# A helical minibinder against a putative HNH endonuclease

The starting design is a 72-residue helical minibinder set against a putative HNH endonuclease from Nitrososphaerota.

Target: MNGRTREKKYCEVADIEGEYCHLCGALSTERQLVIHHKDNNNSNNDISNLTLLCRTCNYNTHPRMAERPVALCESSNAYPTALSVNRMKERGCRKYILEKMINNNSANYKRLIVSSAEFMNISPVTTKRYLDKMCSDEGILKRPAGVVQVKQNWEELVSLTDLEIMNEIKETNEQLKQANSGED

Starting design: MSKEKEKEIEELVEETKKTPDEEVYKLLKSRLTPEDQQVVALYSHIYGGPGSPAALRAGVRSFKEWYWEKRR

Structure prediction before any mutation:
Amino acid sequence: MNGRTREKKYCEVADIEGEYCHLCGALSTERQLVIHHKDNNNSNNDISNLTLLCRTCNYNTHPRMAERPVALCESSNAYPTALSVNRMKERGCRKYILEKMINNNSANYKRLIVSSAEFMNISPVTTKRYLDKMCSDEGILKRPAGVVQVKQNWEELVSLTDLEIMNEIKETNEQLKQANSGED
Amino acid sequence: MSKEKEKEIEELVEETKKTPDEEVYKLLKSRLTPEDQQVVALYSHIYGGPGSPAALRAGVRSFKEWYWEKRR
Repeated sequence: MNGRTREKKYCEVADIEGEYCHLCGALSTERQLVIHHKDNNNSNNDISNLTLLCRTCNYNTHPRMAERPVALCESSNAYPTALSVNRMKERGCRKYILEKMINNNSANYKRLIVSSAEFMNISPVTTKRYLDKMCSDEGILKRPAGVVQVKQNWEELVSLTDLEIMNEIKETNEQLKQANSGED
Repeated sequence: MSKEKEKEIEELVEETKKTPDEEVYKLLKSRLTPEDQQVVALYSHIYGGPGSPAALRAGVRSFKEWYWEKRR
């Protein structure tokens, strides 16, 4: 696939599925996204067989790499680090867990640890850490009696976060005005 | 019918691309039922939380995909 054809396919997939990594959730502004062939056949360019992954997730879906996931150097925005790799794994694990909660309303704590580890191809020690963080006082989940559930107030969380964003935008705009050499 | 809602959701996803960052939350709140807002908010937490306009846009796209799969 030449460069112009690849660019057209990228835009087409992005318009259909969204411009973010469909495994870890990284936005195109955070990591370079590439076309991934769902069946791992590079000759099958049907749009239904294509999705977008960040370079690291795409590399790690290769069968040999799935046993030892690694972070690749991203050429567009940032060099991958151990922190970047861990953030990517955590985001993907969060996505898996949240989708289970959306579809089923609840899930067994121990089973969720194991299934997320299998889905992400990472250690269940790691997915336990991520799930426990989601179930903390600061997280959006709870786990009474070993059953993971969504907390009941996320509508309020959306409203509070909106106010925080408006304050951040206001503060950023004031900082830019002060940094601007032009005078009103 | 579900086909009409699918079209409305697709149109909403496209509209969020054209909507300024500070208006994305208000657009979604006005166009979605409270139940659907919950799903969008939950998906946006994958991408940085509903306080981020980029995460809200990503959440709406994930909501569309979830709705398509769930309702078929």

The binder's helix 3 lays Leu42, Tyr43 and Ile46 across the target helix bearing Lys95, Leu98 and Ile102. On one flank, binder Tyr25 and Gln38 meet the target's Val158 and Trp154; on the other, binder Tyr47 and Ala58 rest on the loop around target Tyr20.

Every structure and binding outcome here is computed rather than measured. Each design mutates the best one so far, called the incumbent, and mutated positions always belong to the binder.

## Helix 3 and the start of helix 4

With phenylalanine in place of Leu42, predicted binding deteriorates. Leucine nestles among the target's Leu98, Ile102 and Val150, whereas the mutant finds no reliable pose. A rigid ring may be too bulky for this hydrophobic patch.

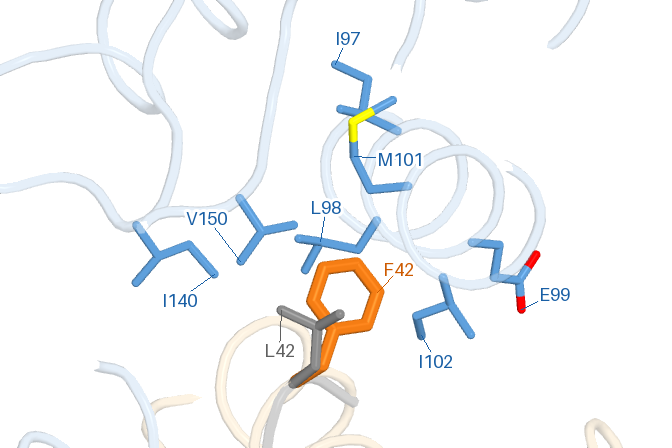
Phenylalanine (orange) in place of Leu42 (gray), overlaid on the earlier pose, with target residues including Leu98, Ile102 and Val150 in blue. In every panel, a dashed line is a polar contact in that particular model; a bond that most other predictions lack is treated as absent in the text.

The design with leucine in place of Ala54 is predicted to perform on par with the incumbent. Alanine has no consistent partner, and leucine, in a shifted pose, only grazes the target's Leu27 and Glu30. It probably buries too little surface to matter, and alanine stays.

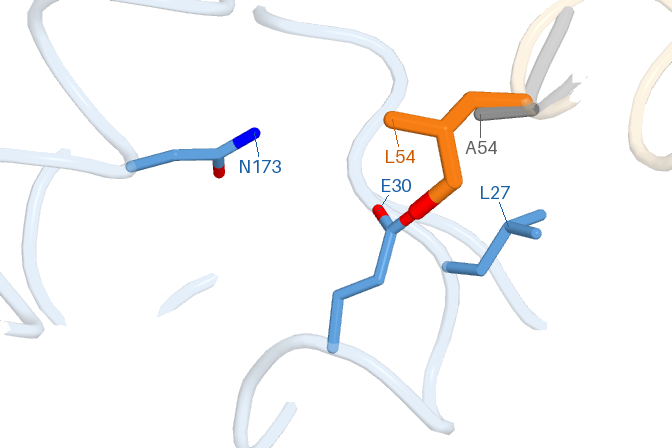
Leucine in place of Ala54 near target Leu27 and Glu30, with the old binder overlaid on the new pose.

For lysine in place of Ile46, the computed verdict is weaker binding. Isoleucine lies against the target's Lys95 and Leu98, and without it no convincing complex forms. A positive charge is plausibly unwelcome beside Lys95 and the target's nearby arginines.

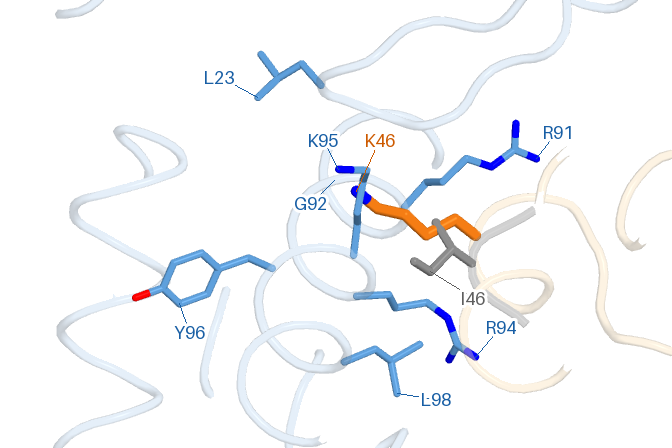
Lysine in place of Ile46, overlaid on the earlier pose near target Arg91, Arg94, Lys95 and Leu98.

## The two flanks and the centre

Aspartate in place of Tyr25, with phenylalanine in place of Gln38, underperforms the incumbent in prediction. The original residues touch the target's Val158 and Trp154, respectively; the mutant's placement is uncertain. Aspartate would be a poor partner for valine, but either mutation could be responsible.

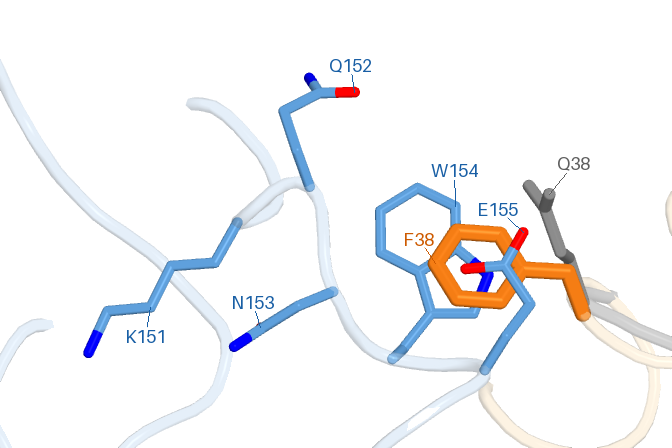
Phenylalanine in place of Gln38, overlaid on the earlier pose near target Trp154 and Glu155.

With leucine in place of Tyr47 and histidine in place of Arg61, expected binding declines. Tyr47 covers the target's Tyr20 and Gly25, while Arg61 only brushes its Glu17. No dependable pose remains, perhaps for want of the broad tyrosine ring, though the two effects cannot be separated.

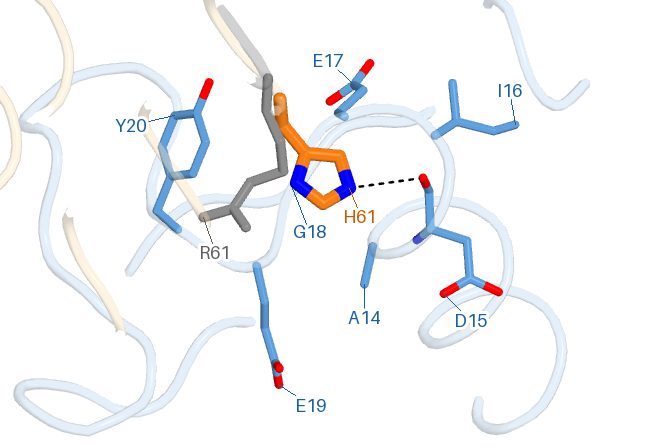
Histidine in place of Arg61, near target Glu17, Glu19 and Tyr20.

The design with asparagine in place of Ile46 is modelled to bind less well than the incumbent. It has no settled pose to replace isoleucine's packing on target Lys95 and Leu98. Since a neutral polar group also loses, the position seems to need nonpolar surface, beyond simply avoiding positive charge.

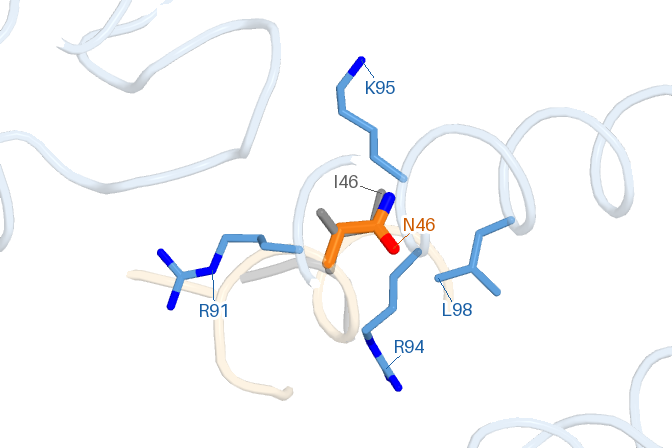
Asparagine in place of Ile46, overlaid on the earlier pose near target Lys95 and Leu98.

For methionine in place of Leu42 and arginine in place of Glu65, the prediction is poorer binding. Leu42 sits in the patch around target Leu98, Glu65 has no stable partner, and the mutant cannot be placed with confidence. Flexible methionine may fit less snugly, although arginine could also contribute.

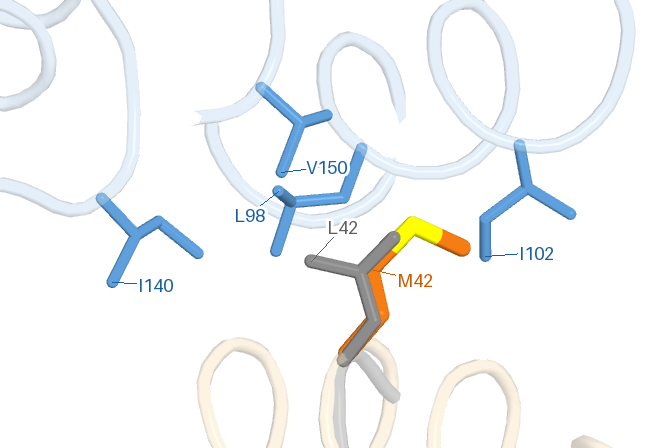
Methionine in place of Leu42, overlaid on the earlier pose near target Leu98, Ile102, Ile140 and Val150.

## Along the target's Trp154 helix

Phenylalanine in place of Tyr25, with leucine in place of Gln37, far outperforms the incumbent in prediction. The pose shifts, and Phe25 reaches the target's Glu155 and Ser159 as well as Val158. Gln37 has no lasting contact, but Leu37 lies against target Trp154, a natural partner for a nonpolar side chain.

Elsewhere, binder Lys17 meets target Cys24, Tyr43 hydrogen-bonds to target Glu99, and Tyr47 forms a backbone-to-backbone hydrogen bond with target Glu19, while Ile46 leaves target Leu98. This design becomes the incumbent.

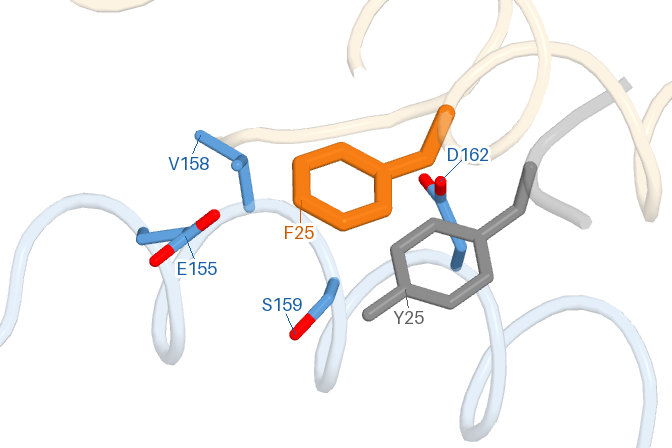
Phenylalanine in place of Tyr25, beside target Glu155, Val158 and Ser159.

With tyrosine back in place of Phe25, predicted binding is essentially unchanged. Tyrosine gains a hydrogen bond to the target's Glu155 but gives up packing on Val158. Either ring serves, which points to Leu37 as the main source of the preceding gain. Phe25 is retained.

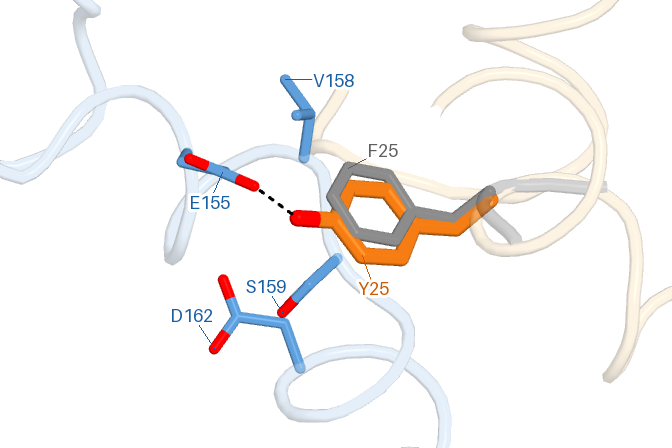
Tyrosine in place of Phe25, beside target Glu155, Val158 and Ser159.

## The Leu98 patch and the Cys24 loop

The design with histidine in place of Asp21 and methionine in place of Leu42 is computed to bind worse than the incumbent. His21 reaches target Met166, where aspartate has no regular contact, and Met42 trades target Ile140 for Met101. Binder Lys17 and Tyr47 let go of target Cys24 and Thr29, respectively. Both designs carrying Met42 lose, which casts suspicion on it without isolating it.

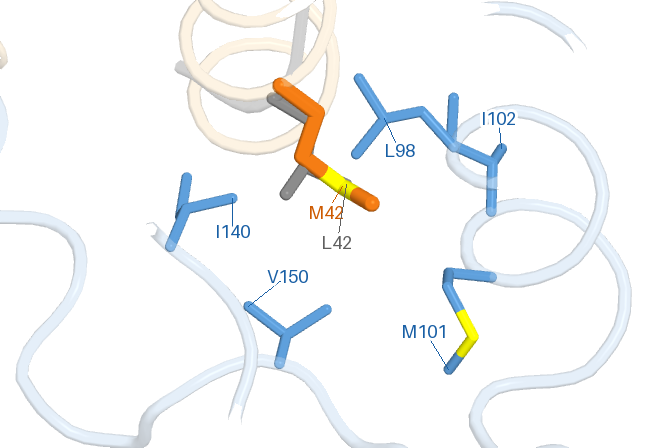
Methionine in place of Leu42, among target Leu98, Met101, Ile102, Ile140 and Val150.

For proline in place of Lys17, the forecast is much weaker binding. Lysine leans on the target's Cys24 despite the like charge of its Arg31; proline holds no contact. Binder Ile46 regains target Leu98, but Tyr47 loses its hydrogen bonds to target Glu19 and Thr29. Proline, lacking a backbone NH, may distort helix 1 and unsettle this flank.

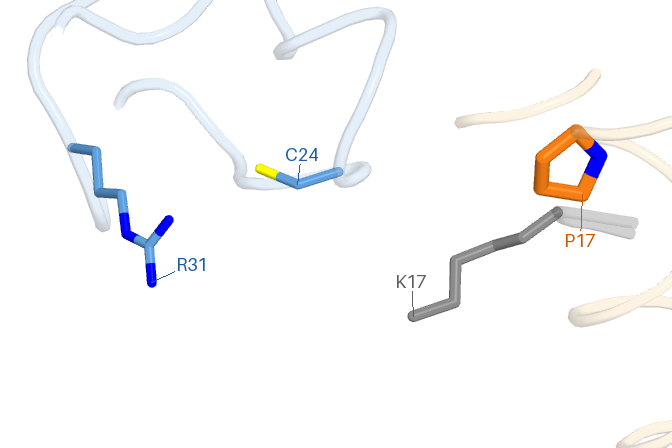
Proline in place of Lys17, with target Cys24 and Arg31.

## The face of helix 3

Leucine in place of Gln38 roughly matches the incumbent in prediction. Both side chains rest on the target's Trp154, so the amide appears dispensable. The backbone hydrogen bond between binder His45 and target Arg94 disappears at no evident net cost, and Gln38 stays.

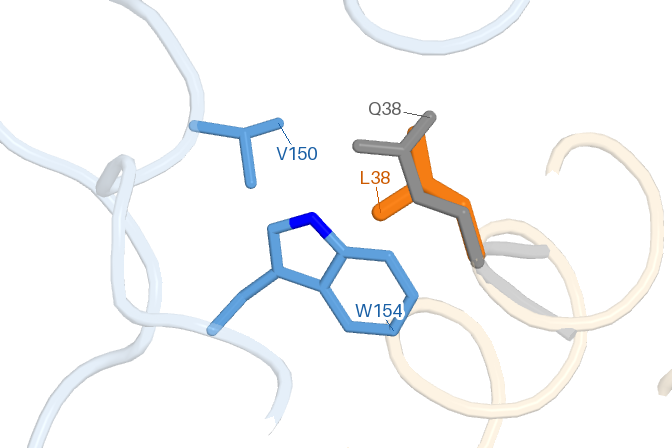
Leucine in place of Gln38, near target Val150 and Trp154.

With leucines in place of Ala41 and Ala55, predicted binding deteriorates sharply. Ala41 fits against the target's Trp154 and Val158, and Ala55 against its Tyr20; the mutant has no credible pose. Where a methyl group already touches the target, a larger side chain may force the surfaces apart, at either site or both.

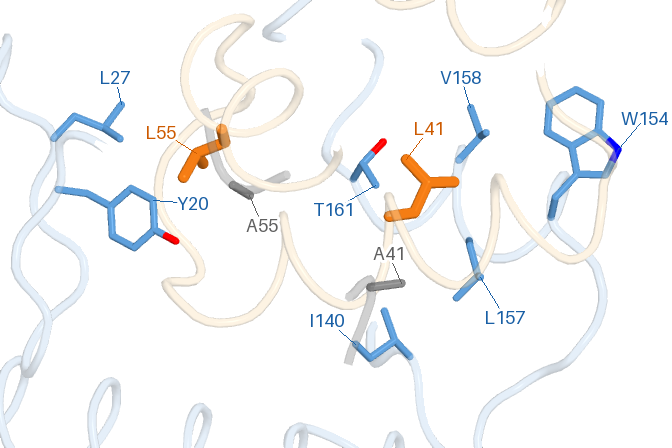
Leucines in place of Ala41 and Ala55, with target Tyr20, Trp154 and Val158.

The design with isoleucine in place of Glu22 and tyrosine in place of Leu37 is expected to perform far worse than the incumbent. Glu22 has no persistent contact, while Leu37 covers target Trp154, and the mutant docks unreliably. Tyrosine's bulk is the likelier culprit, although it is not tested alone.

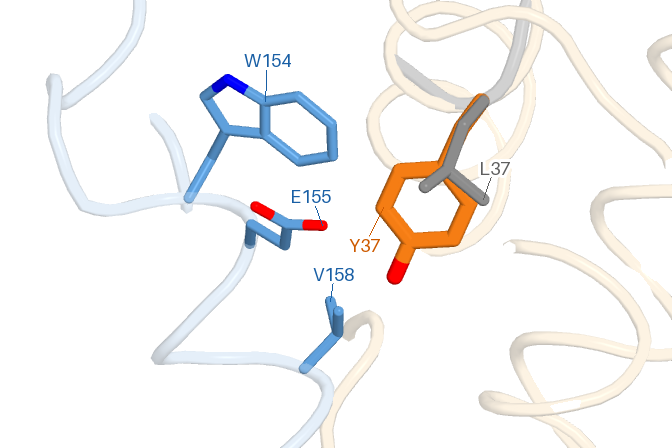
Tyrosine in place of Leu37, overlaid on the earlier pose near target Trp154, Glu155 and Val158.

For leucine in place of Tyr43, the computed verdict is much stronger binding. Tyrosine touches the target's Ile102 and Glu99, hydrogen-bonding to the latter; leucine keeps only Ile102. Meanwhile, binder Ile46 gains a backbone hydrogen bond to target Arg94, and Trp66 settles against target Glu99. The smaller side chain apparently lets its neighbours seat better, outweighing the lost bond. This design becomes the incumbent.

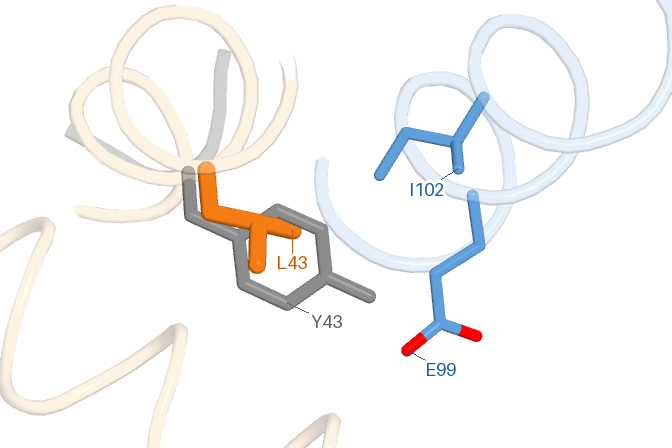
Leucine in place of Tyr43, beside target Glu99 and Ile102.

## Helix 4 and its neighbours

Valine in place of Ile46, with methionine in place of Arg61, falls far short of the incumbent in prediction. Valine still touches the target's Arg91 and Lys95, but the backbone bond to Arg94 is gone. In the incumbent, Arg61 lies along target Gly25 to Leu27, hydrogen-bonds to the backbone of Cys24 and Gly25, and forms a salt bridge with Glu30. Methionine merely skims target Glu19, and binder Lys17 loses target Cys24. The missing arginine network probably matters, though valine may share the blame.

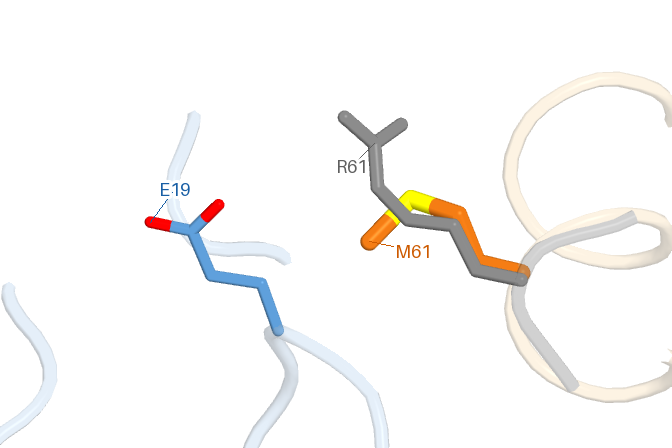
Methionine in place of Arg61 near target Glu19, with the old binder overlaid on the new pose.

With aspartate in place of Glu65 and isoleucine in place of Trp66, modelled binding weakens. Glu65 sits near the like-charged target Glu30, and Trp66 spans target Glu99 and Ile102; neither replacement holds a contact. Binder His45 gains contacts with target Gly139 and Ile140, but Lys17 leaves target Cys24, and the backbone bonds to target Arg94 and Glu19 vanish. Losing tryptophan's reach is a plausible but unisolated cause.

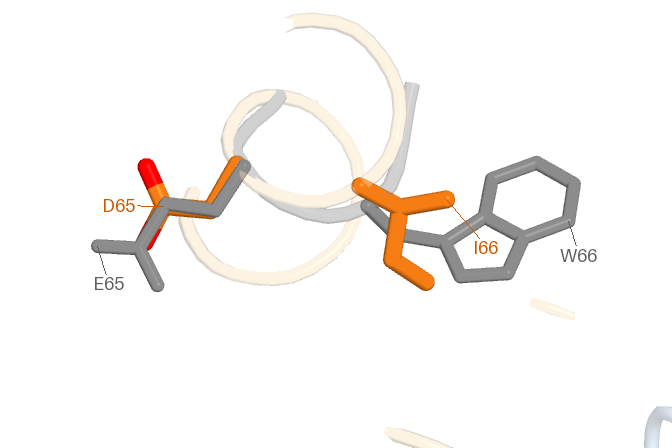
Aspartate in place of Glu65 and isoleucine in place of Trp66, with the old binder overlaid on the new pose and no target residue close enough to draw.

## What the target wants

The best design carries phenylalanine in place of Tyr25 and leucines in place of Gln37 and Tyr43. It has a confidently modelled interface and is predicted to bind far better than the starting design.

Final design: MSKEKEKEIEELVEETKKTPDEEVFKLLKSRLTPEDLQVVALLSHIYGGPGSPAALRAGVRSFKEWYWEKRR

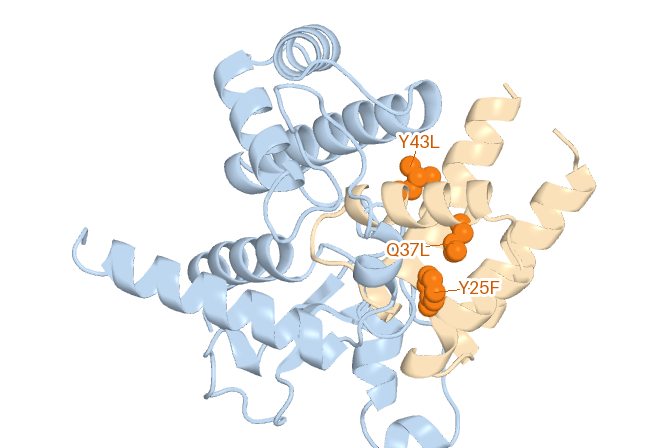
The final complex, with the target pale blue, the binder pale orange and the side chains that differ from the start as orange spheres.

The predictions favor medium-sized aliphatic side chains along the binder's helix 3: Leu37 on the target's Trp154, Leu42 in its Leu98 patch, Leu43 on its Ile102, and Ile46 beside its Arg91 and Lys95. Binder position 25 accepts phenylalanine or tyrosine, and position 38 glutamine or leucine.

They also favor keeping binder Lys17, Tyr47 and Arg61 against the target loop from Glu19 to Glu30, Trp66 over target Ile102, and small residues at binder positions 41 and 55. Apart from Lys17, this advice rests on paired mutations.

The predictions disfavor lysine or asparagine at binder position 46, proline at 17, and aromatic bulk at 42, 43 and possibly 37. On this surface, close fit appears to count for more than an extra side-chain hydrogen bond.